Scientist: The surface this binder covers is a patch of loops and helix toward the C-terminal end of the probable L-asparaginase (ansA) from Deinococcus radiodurans.

The target is: MPASLPRLALIHTGGTIASRPSPDGRGLTPQTPPALPGLEGVQVSEHQPFNLPSPHVTPAHMQQLAHLIEQLAGGHDAVVVTHGTDTLEETAFFLHLCLPAGLPVVLTGSMRHAEEVSWDGPGNLLDAAQVALCPQTAGRGPLVVFGGDIFDARTVTKVHTSAVDAFGGYPGPIGRIDRTAAGPQVHYFARPEPRPTFRPVTLERRVEILYAYAGWQGEGYAGALERADGLVIAALGTGNLPPELLPLIAATDKPVVLATRTHAGPILPVYGYAGGGATLVEAGAIPASFLNAHKARLLLLVLLNLGASREDIRRVFTQGVF

The starting minibinder, 80 residues long, is: SKVTITFKVDSPEEARKILWDIIFLAMRYFAETLFYIRNGKVVFWIRVNDPEEAERIAEEIKKLAEELGLEVTVEVREKE

Predicted starting complex, target first:
């Protein structure tokens, strides 16, 4: 017979879920986040390490959040994090890289604020809590719950600027939560996978992103390379670049990771023309696998802060060790 | 039942010599892994479900450490 109630840590970080229109009509301003709707039989503790719109969140804030979650792990069965939606997927991926998979961690937010008709904050928050406490969630690492969908932190992304169901990604959700007369039901479509946990002490390394476009001749590349310890390029299609980039990539020992500006799909280095992905990889570029540019940047940042060699970085990205 | 393999390395500098070998070793066994600093040493932690795999991992760690000139004591503990 159970003798104690489940313990949930609710961590607020900001965003629209914690905002309301200012009295002077100037737009949304930070406010107290909404109370968790009644969740019977659960002990809830509340924490607020920071209160920021998500465009102001940095990897240092993400590391601060990871440390708080580690401090709370011994006293809690699950963690829910509220977060602004613009960088939520980056925080989720950082936590995925840097927290062990054992403690359930679920991130959510809202597209609407408390004064909007049919605002999504309370529903997302309750769903996140119920997913976090579901036994099948254990061992999956950090998840994003939004609109009843459950997303893997590696693949989730915001795919619409304003729609209530703004989150998606390829290949899509890994599960759902639905409400029934018998209560919430959580269904997963995939099993959890073991992975390493990366524990950088500092985040002082620099990784910059460059964005490829038709007619790009490498503008900004030299300056970015000089400032950074590694680069990510959001490349064309399966990982192709204009021909001018090939000798530039060949000339550096710094890691250059190829992600794609395409919405979905892995880097496939199959084209042999100058600047085609096969030529870039032969010259030393590292395919980002299925990660988009900003997630590839976070992984590269973590690996550089752990002192990974260029070859170790290549193996992590290409063998999917994340 | 889960089996945990742990070992310690005397410093972060020495840990860096073996870190990536351990990560890729654990990946070959589809094993969860992490490391953390405790009392100035780096503790490596690997978890698998199969005790026979745990013993093979422990032997491979000893060989890797020997090749790298590191003295380590590998502990294997079954799930409580």
């Amino acid at each position: 017979m159970p003798a104690s109630l489940p313990r949930l840590a609710l961590i607020h970080t900001g965003g629209t879920i914690a905002s309301r229109p200012s009295p002077d009509g100037r737009g949304l301003t930070p406010q107290t986040p909404p109370a968790l709707p009644g969740l019977e039989g659960v002990q809830v503790s509340e924490h607020q390490p920071f209160n920021l719109p998500s465009p102001h969140v940095t990897p240092a804030h993400m590391q601060q959040l990871a440390h708080l979650i580690e401090q709370l792990a011994g006293g809690h069965d699950a963690v829910v994090v509220t977060h602004g939606t613009d960088t939520l997927e980056e925080t989720a991926f950082f936590l995925h890289l840097c927290l062990p998979a054992g403690l359930p961690v679920v991130l959510t937010g809202s597209m609407r604020h408390a004064e909007e008709v049919s605002w999504d904050g309370p529903g997302n928050l309750l769903d996140a809590a119920q997913v976090a406490l579901c036994p099948q969630t254990a061992g999956r690492g950090p998840l994003v719950v939004f609109g009843g969908d459950i997303f893997d932190a590696r693949t989730v992304t915001k795919v619409h600027t304003s729609a209530v169901d703004a989150f998606g990604g390829y290949p899509g959700p890994i599960g759902r939560i639905d409400r029934t007369a018998a209560g919430p039901q959580v269904h997963y479509f995939a099993r959890p996978e073991p992975r390493p946990t990366f524990r950088p002490v500092t985040l002082e390394r620099r990784v910059e992103i460059l964005y490829a476009y038709a007619g790009w001749q490498g503008e900004g590349y030299a300056g970015a390379l000089e400032r950074a310890d590694g680069l990510v390029i959001a490349a064309l299609g399966t990982g192709n670049l204009p021909p001018e980039l090939l000798p530039l990539i060949a000339a550096t020992d710094k890691p250059v990771v190829l992600a794609t500006r395409t919405h979905a799909g892995p880097i496939l280095p199959v084209y042999g023309y100058a600047g085609g992905g096969a030529t870039l990889v032969e010259a030393g570029a590292i395919p980002a696998s299925f990660l988009n540019a900003h997630k590839a940047r976070l992984l590269l940042l973590v690996l550089l802060n752990l002192g990974a060699s260029r070859e170790d970085i290549r193996r992590v990205f290409t063998q999917g060790v994340f | 039942s889960k089996v945990t393999i742990t070992f310690k390395v005397d410093s972060p500098e020495e840990a860096r010599k073996i870190l990536w070998d351990i990560i890729f070793l654990a990946m070959r066994y589809f094993a969860e892994t992490l490391f953390y600093i405790r009392n100035g040493k780096v503790v490596f932690w690997i978890r698998v479900n199969d005790p026979e795999e745990a013993e093979r991992i422990a032997e491979e760690i000893k060989k890797l450490a020997e090749e790298l000139g590191l003295e380590v004591t590998v502990e294997v503990r079954e799930k409580e």

Colleague: All the structures and outcomes here are computed, with nothing measured at the bench. Each variant is compared with the baseline, meaning the best design so far.

Scientist: What does F30→K + A31→L do?

Colleague: It ranks lower. Both original binder residues sit in a loop that only grazes target P194. The variant has no reliable placement on the target, so the contacts don't explain the drop.

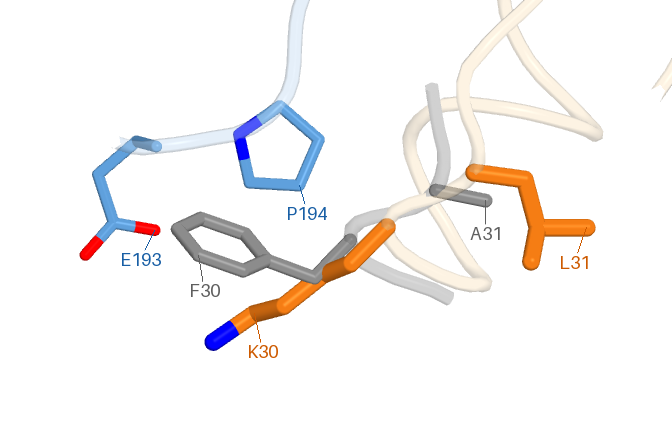
F30→K + A31→L near target E193 and P194, with old side chains gray, new ones orange and target residues blue. Dashes in these pictures mark polar contacts in a single prediction; the discussion ignores those that don't recur across predictions.

Scientist: And W20→Q + D21→K, in the binder's first helix?

Colleague: Computed binding goes down sharply. Binder W20 lies against target F198, L303, L306, A308 and D312, while D21 has no consistent partner. The new pose is uncertain. Taking a large ring from a mostly hydrophobic patch is a plausible cost, though the charge reversal may contribute.

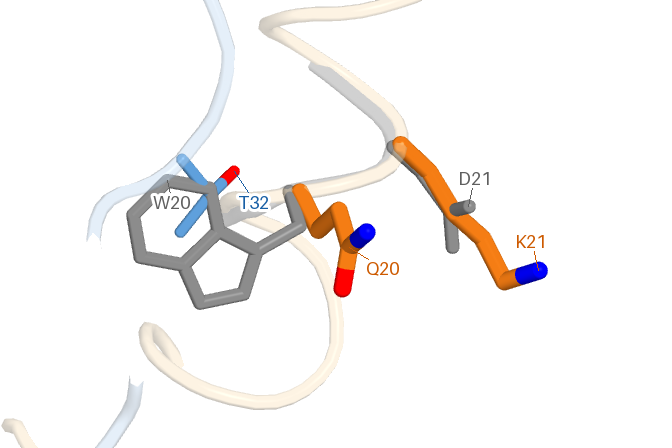
W20→Q + D21→K with target T32, the old binder overlaid on the new pose.

Scientist: What about D21→Q + F24→T?

Colleague: That comes out far behind in the prediction. Binder F24, one helical turn from W20, rests on target R315, V316 and V321. Threonine probably cannot cover that surface and suits a helix less well, but with paired edits and no dependable pose, this is an inference.

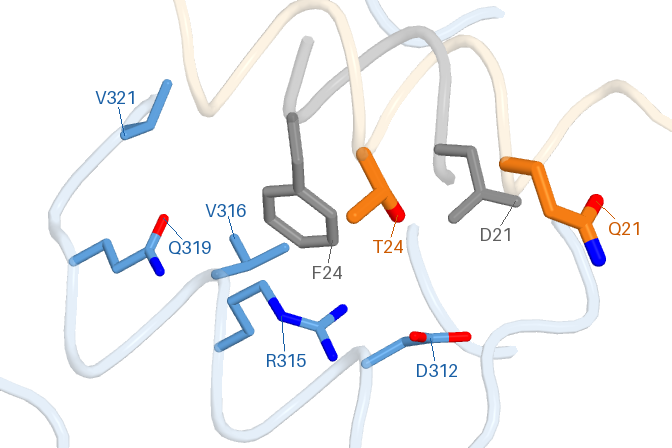
D21→Q + F24→T with target D312, R315, V316 and V321.

Scientist: How does D21→E + F30→N fare?

Colleague: It ranks higher and becomes the baseline. Binder E21 forms a salt bridge with target R315, perhaps because glutamate reaches one carbon farther than aspartate. In the loop, N30 settles against target P194, which phenylalanine only brushes. Either edit, or both, could be responsible.

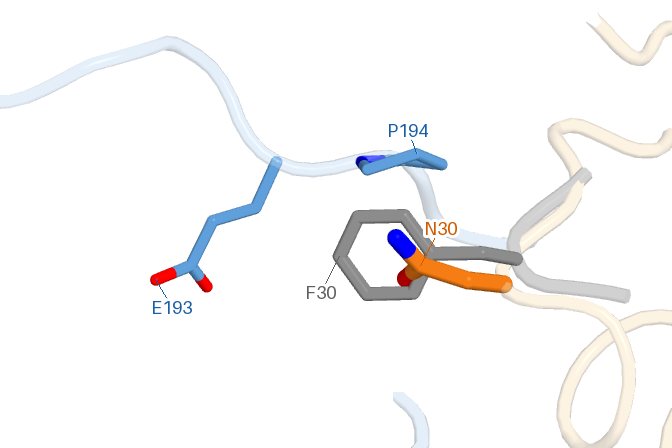
F30→N beside target E193 and P194.

Scientist: What happens with W20→Y?

Colleague: The predicted effect is strongly negative. Tyrosine is still aromatic, but it is smaller and carries a hydroxyl, so it may not match tryptophan's fit against target F198, L303 and L306. No trustworthy pose emerges to show that.

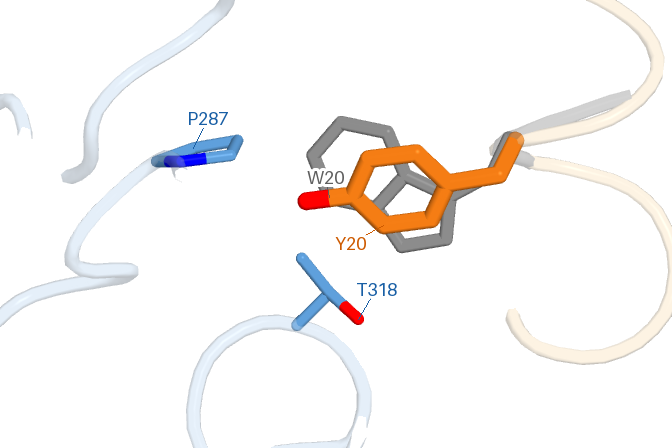
W20→Y with target P287 and T318, the old binder overlaid on the new pose.

Scientist: And F24→W?

Colleague: It ranks far lower, and its placement is unresolved. The site formed by target R315, V316 and V321 accommodates phenylalanine, yet variants with either a smaller or a larger residue fall behind. That suggests shape matters as well as hydrophobicity.

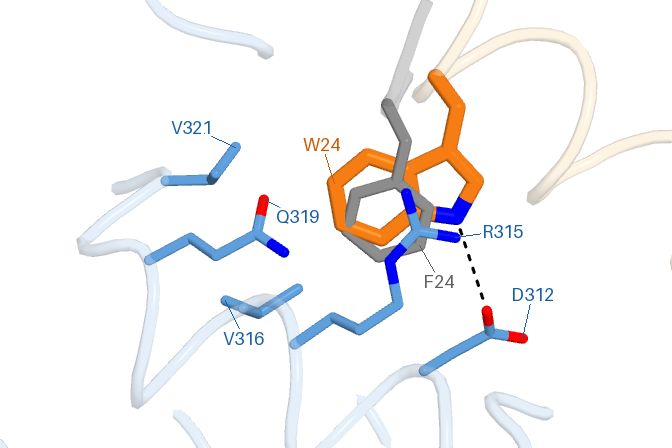
F24→W among target D312, R315, V316 and V321.

Scientist: What does E32→Y do, in the binder's second strand?

Colleague: Computed binding goes down a long way. Binder E32 only skims target A101, P194 and R195, and the tyrosine variant cannot be placed with confidence. Such light contacts don't account for so large a loss.

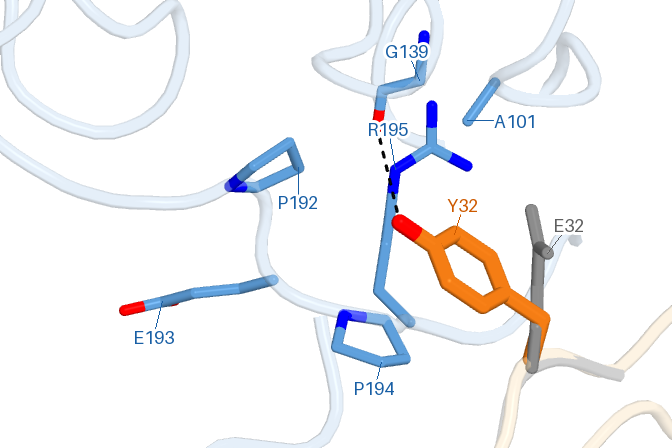
E32→Y near target A101, P194 and R195.

Scientist: How about E21→Q?

Colleague: The variant comes out far behind in the prediction, with no settled pose. Glutamine has about the length of glutamate but lacks the charge for a salt bridge with target R315. This single edit suggests that the charge matters in this baseline.

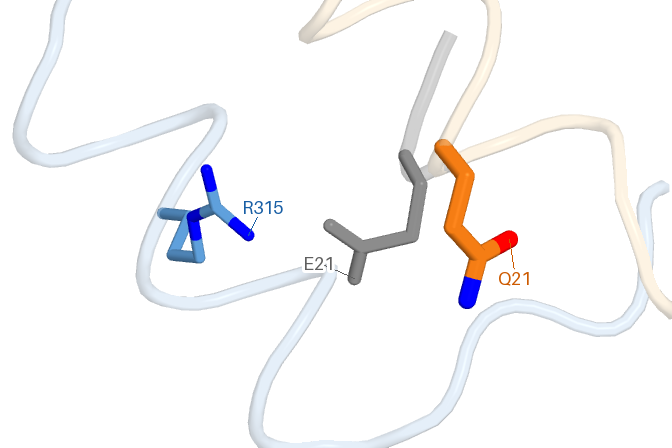
E21→Q with target R315.

Scientist: And M27→W, farther along the first helix?

Colleague: The predicted effect is positive, and the edit is carried forward. Binder M27 leans on target V321. Tryptophan keeps that contact and also reaches target R195, P196 and G320, so its broad ring probably helps by spanning two stretches of target loop.

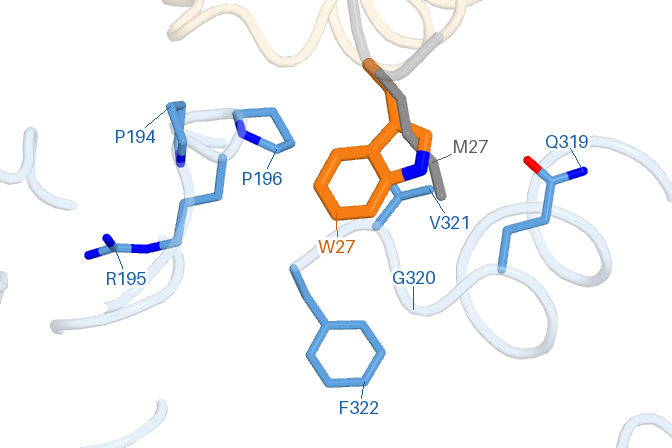
M27→W with target R195, P196, G320 and V321.

Scientist: What comes of F24→Q + L34→M?

Colleague: It ranks far lower. In the baseline, binder F24 meets target D312, R315, V316 and V321, while L34, in the second strand, meets target P100 and T197. The new contacts are uncertain. A polar amide likely suits the valines poorly, though the methionine's share is unknown.

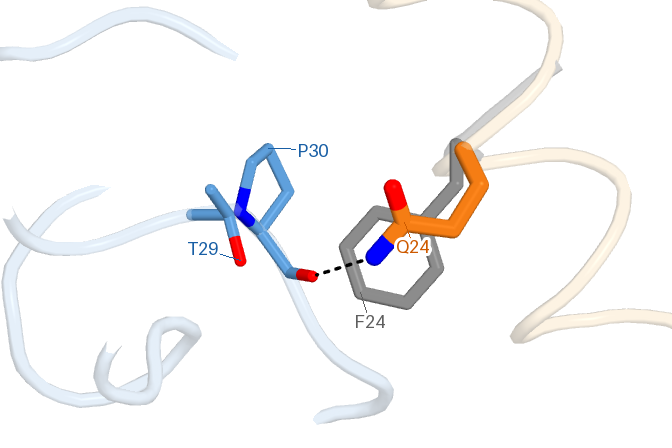
F24→Q with target T29 and P30, the old binder overlaid on the new pose.

Scientist: What about T33→V + L34→Q?

Colleague: Computed binding goes up slightly, and both edits join the baseline. Binder V33 retains threonine's backbone-to-backbone hydrogen bond with target T197 and adds nonpolar contact with P196. Binder Q34 gives up leucine's contact with target T197, stays against P100 and hydrogen-bonds to R199. The small gain cannot be assigned to either edit alone.

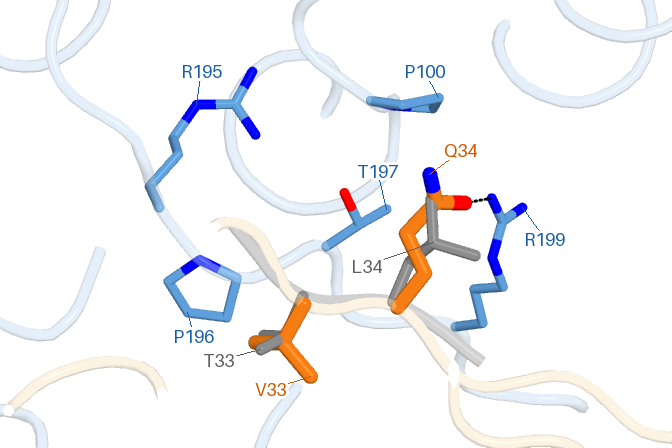
T33→V + L34→Q with target P100, P196, T197 and R199.

Scientist: And A31→N + V33→F?

Colleague: The predicted effect is large and negative. Little changes locally: binder N31 grazes target P194 as alanine does, and F33 keeps valine's contact with target P196 and backbone bond to T197. Elsewhere, binder I23 loses target P196 and binder F24 loses target D312. Binder W27 gains a hydrogen bond to the target's Q319 backbone, binder Y36 touches and hydrogen-bonds to target R199, and binder R28 no longer sits near the like-charged target R315. The bulkier ring may shift the binder, but these mixed changes give no clear cause.

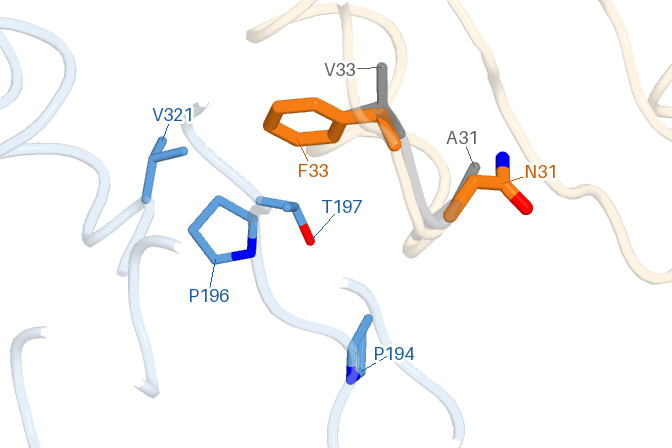
A31→N + V33→F with target P194, P196, T197 and V321.

Scientist: How does Q34→D compare?

Colleague: It ranks about level, so the baseline keeps Q34. Aspartate replaces the hydrogen bond to target R199 with a salt bridge and touches target T197 instead of P100, while binder F35 loses contact with target L306. Those gains and losses may cancel.

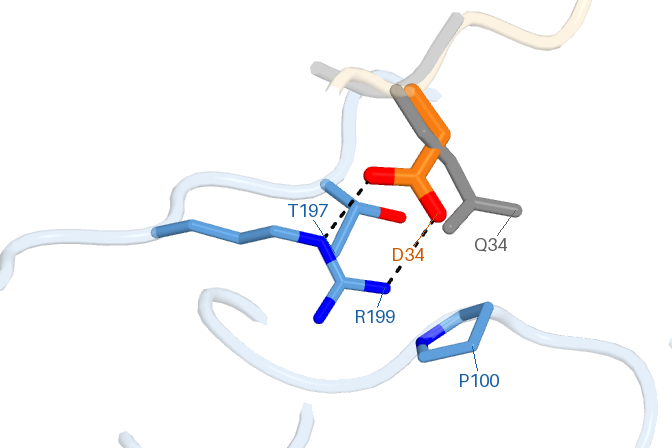
Q34→D with target P100, T197 and R199.

Scientist: What does W20→Y do on this baseline?

Colleague: It comes out far behind in the prediction again. Binder Y20 keeps target L303, L306, A308 and D312 but misses F198 and V316, which tryptophan reaches. Binder F24 also loses target V321, binder Q34 loses target P100, and binder E21 lies near the similarly negative target D312. The smaller ring seems to underfill the site and unsettle the wider interface.

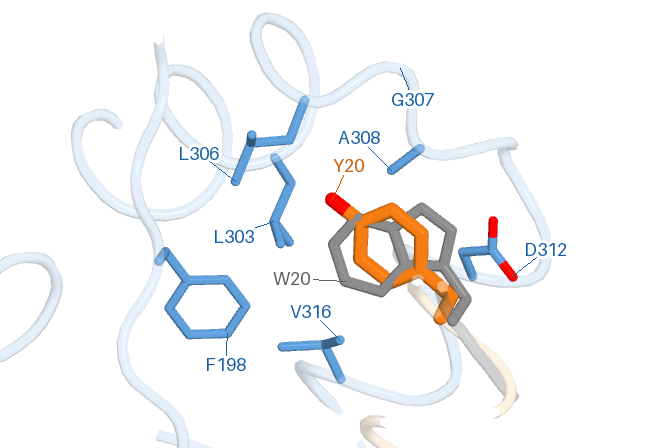
W20→Y among target F198, L303, L306, A308, D312 and V316.

Scientist: Which design is best overall?

Colleague: The one carrying D21→E + M27→W + F30→N + T33→V + L34→Q. It ranks far higher than the start, and its interface is predicted with moderate confidence.

Its sequence is: SKVTITFKVDSPEEARKILWEIIFLAWRYNAEVQFYIRNGKVVFWIRVNDPEEAERIAEEIKKLAEELGLEVTVEVREKE

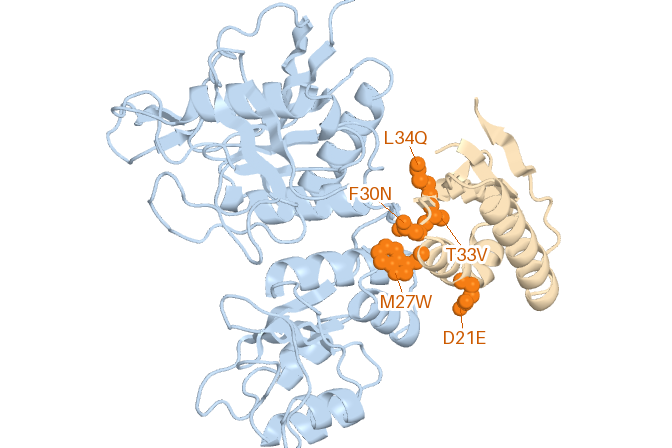
The whole final complex, with the target pale blue, the binder pale orange and side chains that differ from the start as orange spheres.

Scientist: So what does this target want from a binder?

Colleague: The predictions favor an aromatic face on the binder's first helix: tryptophan at 20 against target F198, L303, L306 and V316, phenylalanine at 24 against target R315, V316 and V321, and tryptophan at 27 across target P196, G320 and V321. Binder I23 adds nonpolar contact with target P196 and F198. Glutamate is favored over glutamine at 21, although its salt bridge to target R315 is not among the final design's modelled contacts.

Beside the helix, binder N30 rests on target P194, and the second strand makes backbone hydrogen bonds to target T197 and R199, with binder F35 against target F198 and L306. Valine at 33 with glutamine at 34 is slightly preferred, and aspartate at 34 does about as well. The predictions argue against a smaller residue at binder position 20, replacing F24, or tyrosine at 32. Phenylalanine at 33 and lysine at 30 also look unfavorable, though each appears only alongside an edit to A31.